The target is the RCK C-terminal domain of the uncharacterized protein MG323 from Mycoplasma genitalium.

Target sequence: HGLENEIINLGNEIIFIRSAVNNKAFFNKRLEEINFRQNTDANIISIMRSNKTVVFPLGPNTEIQPGDIITAVCQQKSLNKYLNYINP

Starting antibody Fv, numbered sequentially along each chain: VH: EVQLVESGGGVVQPGGSLRLSCAASGFTFILLLSSWIRQAPGKGLEWVSGIIVVLGETYYRDSVKGRFTISRDNSRKTLYLQMNSLRAEDTAVYYCARADLDPGGSLAMSYWGQGTTVTVSS VL: DIVMTQTPLSLPVTPGEPASISCRSNQDLLFLKDNNDLEWYLQKPGQSPRLLIYKASNRASGVPDRFSGSGAGTDFTLRISRVEAEDVGVYYCMQNLQFPYTFGQGTKVDIK

A model of the two together, with the target as the first chain:
């Protein structure tokens, strides 16, 4: 399916991004360990597992797994920083 | 089985106040963007106010700015529209609509309530 | 505010035939590369609006494939390839490029 990155404009340069996670360095790491917000300037909102289960709310101990699709919110200016981090 | 139900409409005099509610049920997902849209009798749709729920940021059309306040009660999963200093031109059916974050769902306003009627008359 | 203008405002149709509705904005609705922030809604008589099309050309879940959206920038079209009786109602375009979101005036589609 073509949902590699789905980007929704929310107005005022705020965007929602739904992305497949392909960075193998994240697999089986806790969100606390990867410093997602610090490295992307994005707020991760939820994770959908490969079996379609949605993880919400998220905590620092939540792990990223192979096949995850994440949903995040960021400023438009941070889009490339986010994309480069999630899928280098 | 996702439902949005508006309530709180009624008849008020100019200058009066009403609080509309939009109660959500059947959701296990994050509220993303919620909007109030109104429709005056015999007229088209008009976006009134919205909230980006995860950020707490609120937006208003100019004609209601300063008079209307959109807010949320997280414990009840309820969206509110506090309407003060009501004018005759605010008479309309008010809908709440949501763009929810869900697996495989649409990110546009896919969920709409049935509307609640506000009548401002002397 | 972005102004959305629909034509025609009234569209009598014959079942089985195609129909087209035009929507024009006074500003370019392109967001980033290929995303045009234009949506189409249908409000059937006595009902709440229903999303048909998002990002100018993507059908919402459950919307029949006889509905299609096209266009870019400032000019957009909703097409119904073969109108059915259940398609009567008022069609609205809406921009969601920036707040406040704004709708066109609506196009009333009705059976002759």
């Amino acid at each position: 399916h073509g949902l590699e990155n789905e980007i929704i404009n929310l107005g005022n340069e705020i965007i929602f991004i739904r992305s497949a996670v392909n960075n193998k360095a994240f697999f089986n790491k806790r969100l606390e360990e990867i410093n997602f917000r610090q490295n992307t300037d994005a707020n991760i909102i939820s994770i959908m597992r490969s079996n379609k289960t949605v993880v919400f709310p998220l905590g620092p101990n939540t792990e990223i797994q192979p096949g995850d699709i994440i949903t995040a919110v960021c400023q438009q200016k941070s889009l490339n920083k986010y994309l480069n981090y999630i899928n280098p | 089985e996702v439902q949005l139900v508006e309530s709180g409409g009624g008849v008020v005099q100019p200058g009066g106040s009403l609080r509309l509610s939009c109660a959500a049920s059947g959701f296990t997902f994050i509220l993303l963007l919620s909007s109030w849209i109104r429709q005056a009798p015999g007229k088209g749709l008009e976006w009134v106010s919205g909230i980006i729920v995860v950020l707490g940021e609120t937006y208003y059309r100019d004609s209601v700015k300063g008079r209307f306040t959109i807010s949320r009660d997280n414990s009840r999963k309820t969206l509110y529209l506090q309407m003060n200093s009501l004018r005759a031109e605010d008479t309309a059916v008010y809908y709440c609509a949501r763009a929810d974050l869900d697996p495989g769902g649409s990110l546009a306003m896919s969920y709409w309530g049935q509307g609640t009627t506000v009548t401002v008359s002397s | 505010d972005i102004v959305m203008t629909q034509t025609p405002l009234s569209l009598p149709v014959t079942p089985g035939e195609p129909a087209s509705i035009s929507c024009r904005s006074n500003q370019d609705l392109l967001f980033l590369k290929d995303n045009n922030d234009l949506e189409w809604y249908l409000q059937k008589p006595g009902q709440s609006p229903r999303l048909l099309i998002y990002k100018a050309s993507n059908r919402a879940s459950g919307v029949p494939d006889r509905f299609s959206g096209s266009g870019a920038g400032t000019d957009f079209t909703l097409r119904i390839s073969r109108v059915e009786a259940e398609d009567v109602g008022v069609y609205y375009c809406m921009q969601n490029l920036q707040f406040p979101y704004t709708f066109g005036q609506g196009t009333k589609v009705d059976i002759k």

All structures and binding outcomes here are predictions, with no experimental measurements behind them.

## Step 1: I30V/G105I

Heavy-chain I30 rests on target S46 and F56, while G105 grazes target R18. What does I30V/G105I do?

Predicted binding is about the same, so the starting design remains the baseline. V30 keeps F56 but loses S46, and I105 gains no real hold on R18.

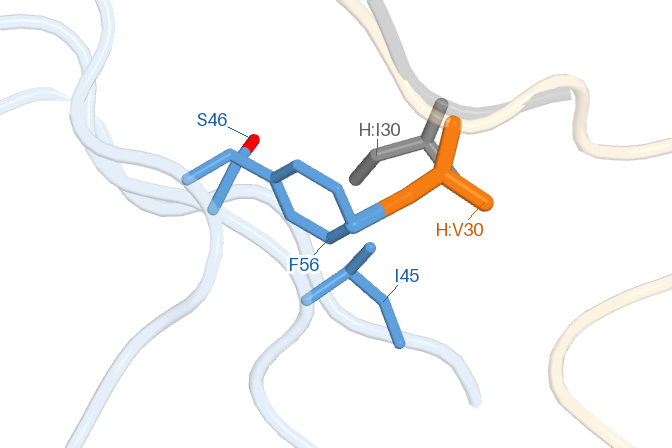
Heavy-chain I30V near target I45, S46 and F56, with the old side chain gray, the new one orange and the target blue. The close-ups each come from a single predicted structure, whose polar contacts are dashed; a bond that most other predictions lack is treated as absent in the text.

## Step 2: G104S/L97Y

Heavy-chain G104 brushes target R18, and light-chain L97 makes a backbone hydrogen bond with target N9. How does G104S/L97Y fare?

The modelled interface improves, and both substitutions enter the baseline. Y97 forms a backbone-to-backbone hydrogen bond with target N12, while S104 still only brushes R18. The new bond may help, but neither substitution is tested alone.

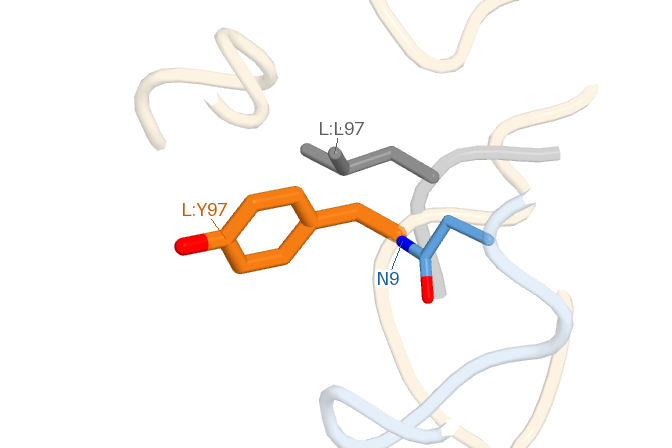
Light-chain L97Y beside target N9.

## Step 3: S106H

Heavy-chain S106, in CDR-H3, has only slight contact with target R18. What happens with S106H?

Predicted binding is much stronger, and H106 joins the baseline. It hydrogen-bonds to target E6 and R18 and lies against R18, which also gains a bond to the backbone of heavy-chain S104. Histidine is longer than serine and can both donate and accept hydrogen bonds, which probably suits this oppositely charged pair.

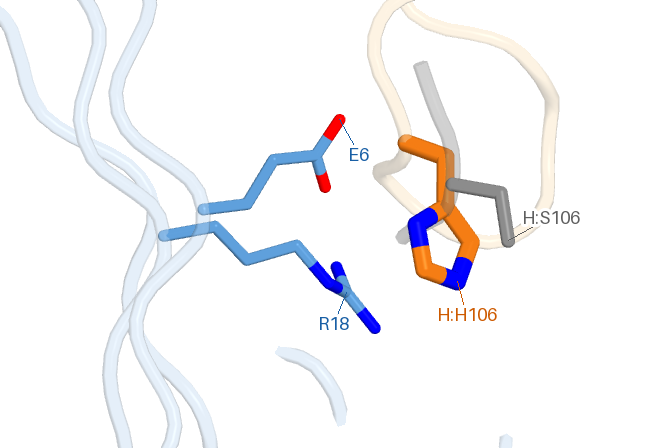
Heavy-chain S106H with target E6 and R18.

## Step 4: Y59W/L107I

Heavy-chain Y59 skims target N12 and I14, and L107 sits against target I8 and F16. What is the effect of Y59W/L107I?

Computed binding drops sharply, so the baseline stands. W59 settles against N12, while I107 keeps I8 but loses F16. Heavy-chain L101 also leaves F16, although V54 reaches it. This reshuffling of hydrophobic contacts may be the cost.

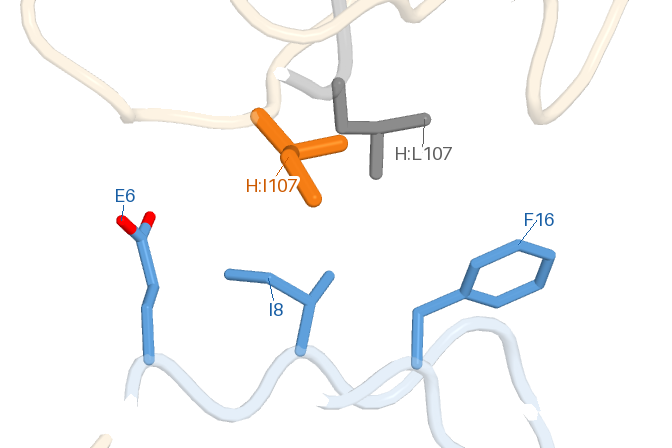
Heavy-chain L107I near target E6, I8 and F16.

## Step 5: L107I

What does heavy-chain L107I do alone, replacing the leucine that touches target I8 and F16?

It is predicted to be deleterious and is dropped. I107 again holds only I8. Isoleucine branches closer to the backbone than leucine, and that shape may fit less well here. The decline is smaller than in step 4, suggesting that Y59W adds a penalty there.

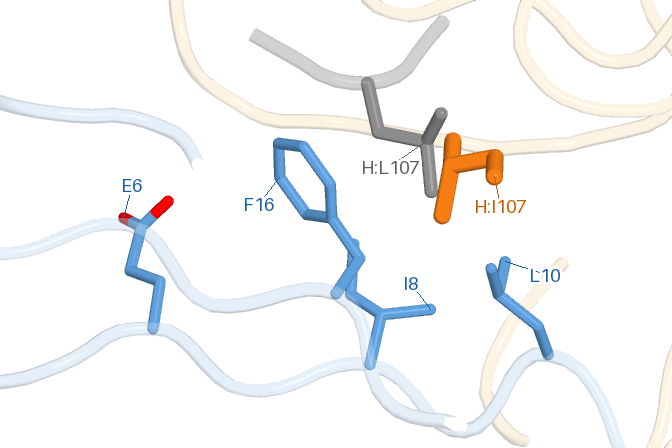
Heavy-chain L107I among target E6, I8, L10 and F16.

## Step 6: L107I/D37S

Light-chain D37 touches and hydrogen-bonds to target N9. What if D37S accompanies heavy-chain L107I, at the contact with target I8 and F16?

Predicted binding is weaker, and neither is kept. The shorter S37 preserves the hydrogen bond but loses the packing, and I107 misses F16. Since L107I alone is similarly unfavorable, D37S shows no clear effect of its own.

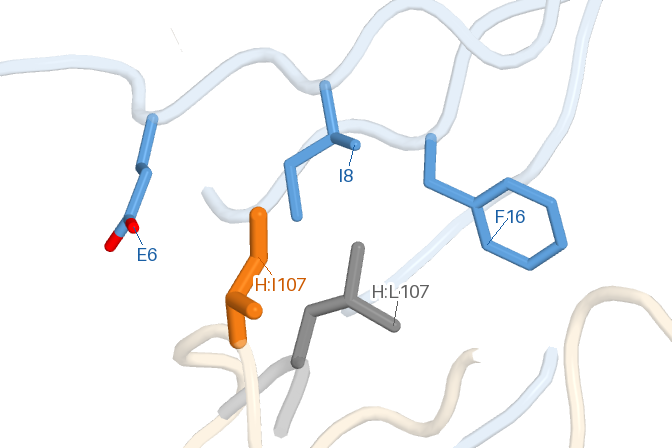
Heavy-chain L107I facing target E6, I8 and F16.

## Step 7: L33F/Y101K

Heavy-chain L33 just reaches target L10, whose backbone hydrogen-bonds to light-chain Y101. How does L33F/Y101K compare?

The predicted effect is negative, leaving the baseline unchanged. F33 now presses against L10, and K101 keeps the bond. However, heavy-chain L32, V54 and L55 lose target L10, V73 and I14, respectively. The bulkier ring may displace its neighbors, though the lysine could also be responsible.

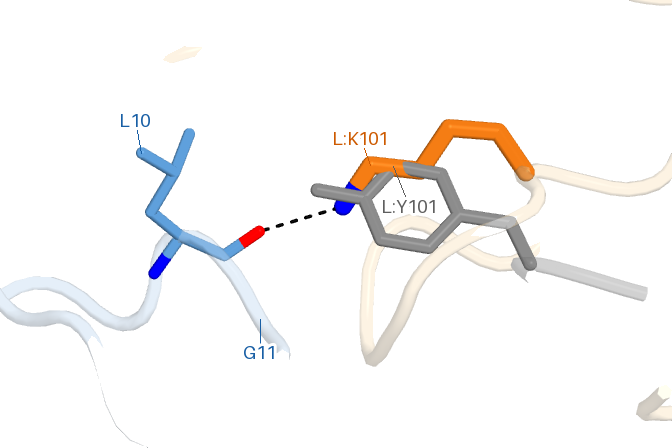
Light-chain Y101K near target L10 and G11.

## Step 8: G105P/L32F

Heavy-chain G105 now makes a backbone hydrogen bond with target R18, and light-chain L32 contacts target I7, Q76 and L79. What follows from G105P/L32F?

The modelled interface deteriorates badly, and the pair is discarded. P105 touches target E6 and R18, but the backbone bond disappears, as does the packing of heavy-chain H106 against R18. F32 loses Q76. Proline's rigid ring may distort CDR-H3, although its share of the decline is unknown.

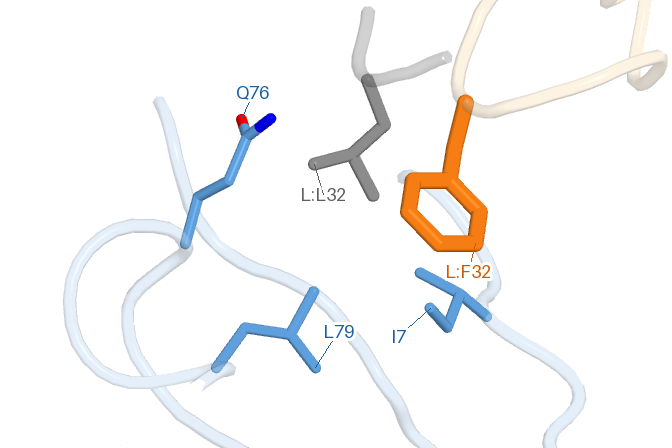
Light-chain L32F with target I7, Q76 and L79.

## Step 9: L32H/F31W

Heavy-chain L32 lies against target L10 and F16, while light-chain F31 touches target N9, E13, I15 and Q76. What does L32H/F31W bring?

Predicted binding is far weaker, and the baseline stays. No reliable bound arrangement emerges, so the new contacts cannot be read. A polar histidine on a hydrophobic patch or an oversized tryptophan could each be to blame.

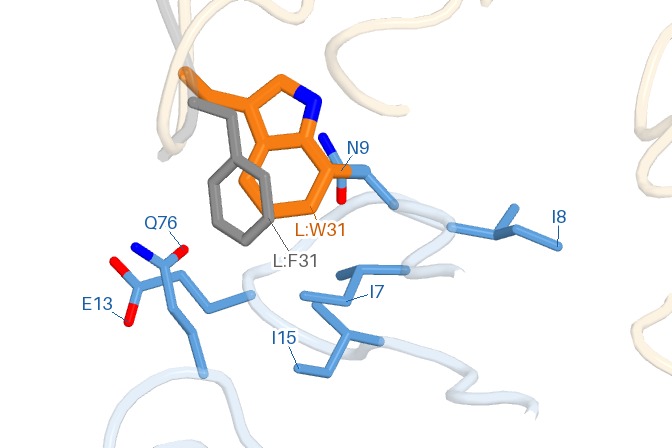
Light-chain F31W near target I7, I8, N9, E13, I15 and Q76.

## Step 10: S110A

Heavy-chain S110, in CDR-H3, has no lasting contact with the target. Does S110A matter?

Computed binding goes down steeply, so serine stays. A110 makes no steady contact either, yet heavy-chain L32 loses target L10, and H106 no longer lies against target R18. Local contacts do not explain this; the hydroxyl may support the loop's shape.

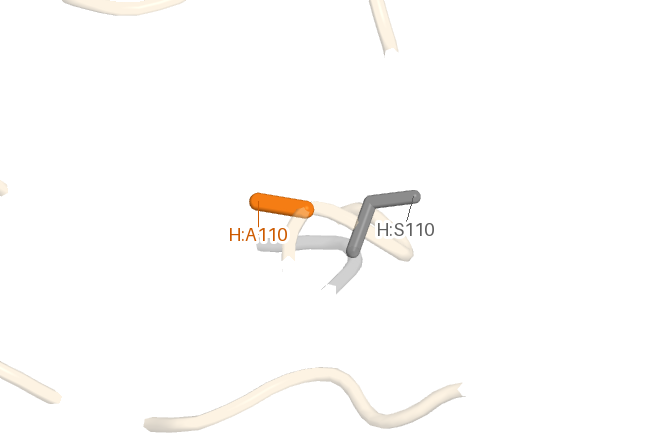
Heavy-chain S110A, with the old binder laid onto the new pose and no target residue close enough to draw.

## Step 11: L32I/A99I

Heavy-chain L32 touches target L10 and F16, whereas A99 has no steady target partner. What comes of L32I/A99I?

The pair is predicted to be beneficial and enters the baseline. I32 keeps L10 and trades F16 for target I45, while heavy-chain L33 gains L10 and V54 gains I45. I99 still has no steady partner. Better hydrophobic packing is plausible, but support from I99 within the antibody could also contribute.

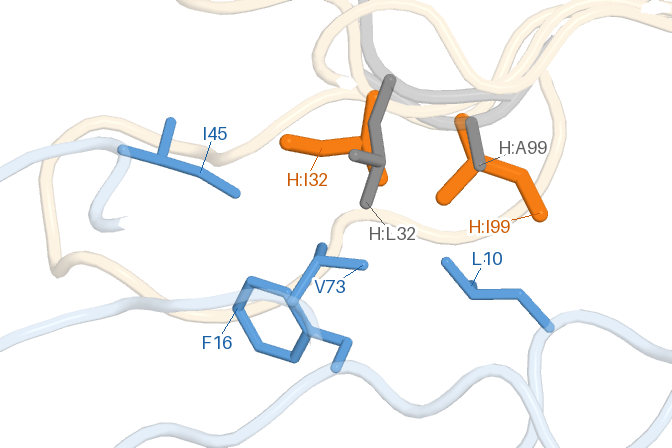
Heavy-chain L32I/A99I with target L10, F16, I45 and V73.

## Step 12: Q98H

Light-chain Q98 lightly touches target G11 and N12. What does Q98H change?

The substitution is predicted to be neutral and is not kept. H98 rests against N12, but the added contact brings no evident advantage.

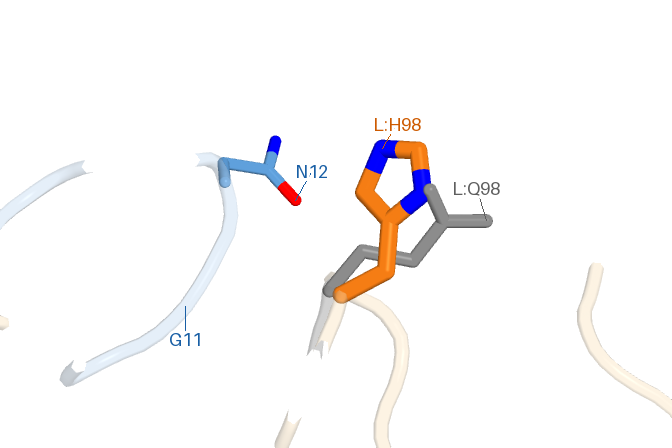
Light-chain Q98H beside target G11 and N12.

## Step 13: G105A/F31L

Heavy-chain G105 bonds through its backbone to target R18, and light-chain F31 covers target N9, I15 and Q76. How does G105A/F31L perform?

The predicted effect is strongly negative, and the baseline holds. A105 loses steady contact with the target, and the smaller L31 no longer reaches I15. Either loss could matter. Position 105 tolerated isoleucine alongside I30V in step 1, but that preceded H106 and this backbone bond.

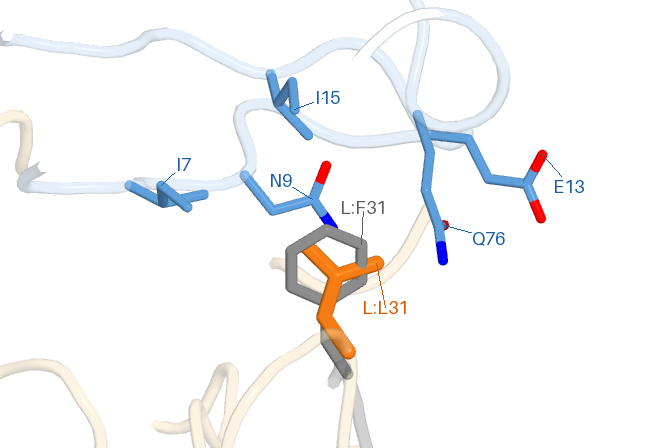
Light-chain F31L near target I7, N9, E13, I15 and Q76.

## Step 14: L107I/S110A

Heavy-chain L107 contacts target I8 and F16, while S110 has no stable target contact. What does L107I/S110A do on the current baseline?

Computed binding goes down, and neither is adopted. I107 keeps both partners and adds target E6, so losing its F16 contact cannot be a general explanation. Heavy-chain L101 does lose F16, and A110 stays out of contact. The decline is milder than for S110A alone on the earlier baseline, suggesting that context matters.

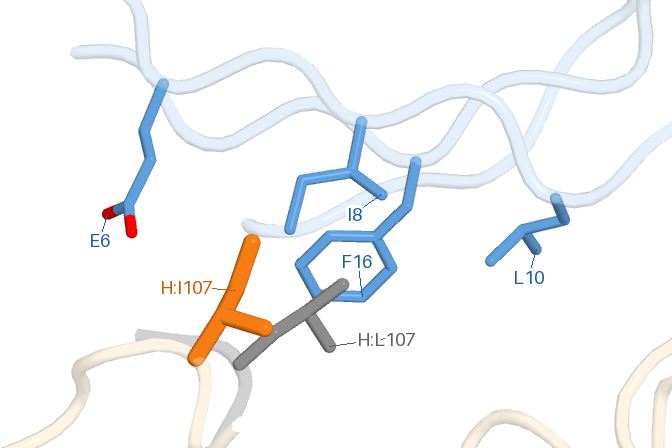
Heavy-chain L107I with target E6, I8, L10 and F16.

## Step 15: L31V/Q98H

Heavy-chain L31 makes no consistent target contact, and light-chain Q98 grazes target G11 and N12. What is the result of L31V/Q98H?

Predicted binding is essentially unchanged, as is the baseline. H98 again meets N12, V31 gains no partner, and heavy-chain L33 slips off target L10. Both positions seem to tolerate these replacements.

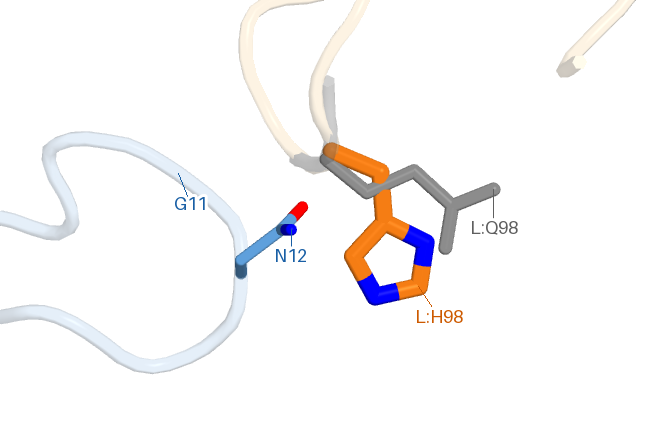
Light-chain Q98H near target G11 and N12.

## Step 16: I30R/F99I

Heavy-chain I30 leans on target F56. Light-chain F99 lies along target L10, G11 and N12, with a backbone hydrogen bond to N12. What does I30R/F99I do?

The modelled interface deteriorates severely, and the pair is rejected. The complex is too uncertain to assign contacts. Adding charge at a hydrophobic contact or removing a broad aromatic ring could each explain the result.

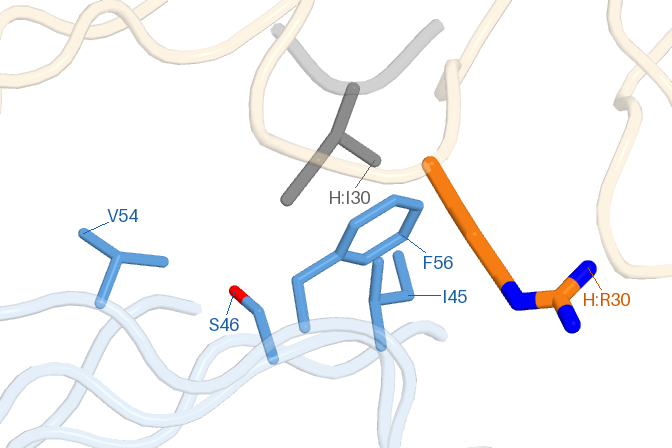
Heavy-chain I30R near target I45, S46, V54 and F56.

## The resulting design

The best design, from step 11, carries heavy-chain L32I/A99I/G104S/S106H and light-chain L97Y. Its predicted binding is much stronger than the starting design's, with moderate confidence in the modelled interface.

Final sequence: VH: EVQLVESGGGVVQPGGSLRLSCAASGFTFILILSSWIRQAPGKGLEWVSGIIVVLGETYYRDSVKGRFTISRDNSRKTLYLQMNSLRAEDTAVYYCARIDLDPSGHLAMSYWGQGTTVTVSS VL: DIVMTQTPLSLPVTPGEPASISCRSNQDLLFLKDNNDLEWYLQKPGQSPRLLIYKASNRASGVPDRFSGSGAGTDFTLRISRVEAEDVGVYYCMQNYQFPYTFGQGTKVDIK

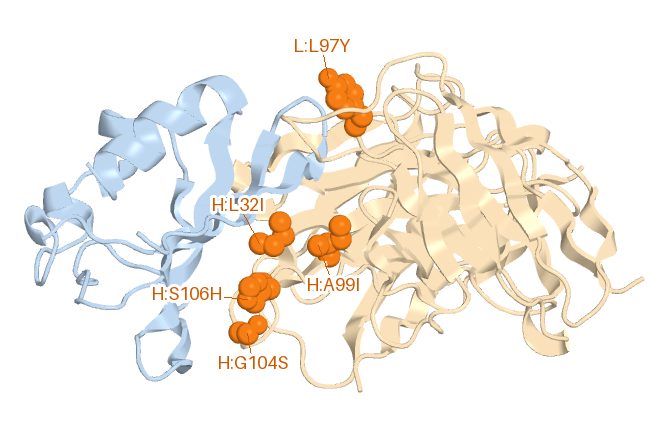
The whole final complex, with the target pale blue, the binder pale orange and side chains that differ from the start as orange spheres.

## What the target wants

The predictions most clearly favor histidine at heavy-chain 106, bridging target E6 and R18, with the backbones of S104 and G105 also bonding to R18. They favor aliphatic side chains over the target's hydrophobic surface: heavy-chain L107 on I8 and F16, and I32 on L10 and I45. Heavy-chain I30, L33, I52, V54, L55 and L101 extend that coverage.

In the light chain, the favored design keeps aromatic F31 over target N9, I15 and Q76, aromatic F99 along L10 to N12, and L32 against I7 and Q76. Light-chain D37, Y97, F99 and Y101 supply hydrogen bonds to the target's N9 to N12 stretch.

The predictions argue directly against heavy-chain L107I and S110A. From paired substitutions only, they also caution against polar or charged residues at heavy-chain 30 and 32, more bulk at heavy-chain 33 and 59, proline or alanine at heavy-chain 105, and replacing light-chain F31, L32, F99 or Y101.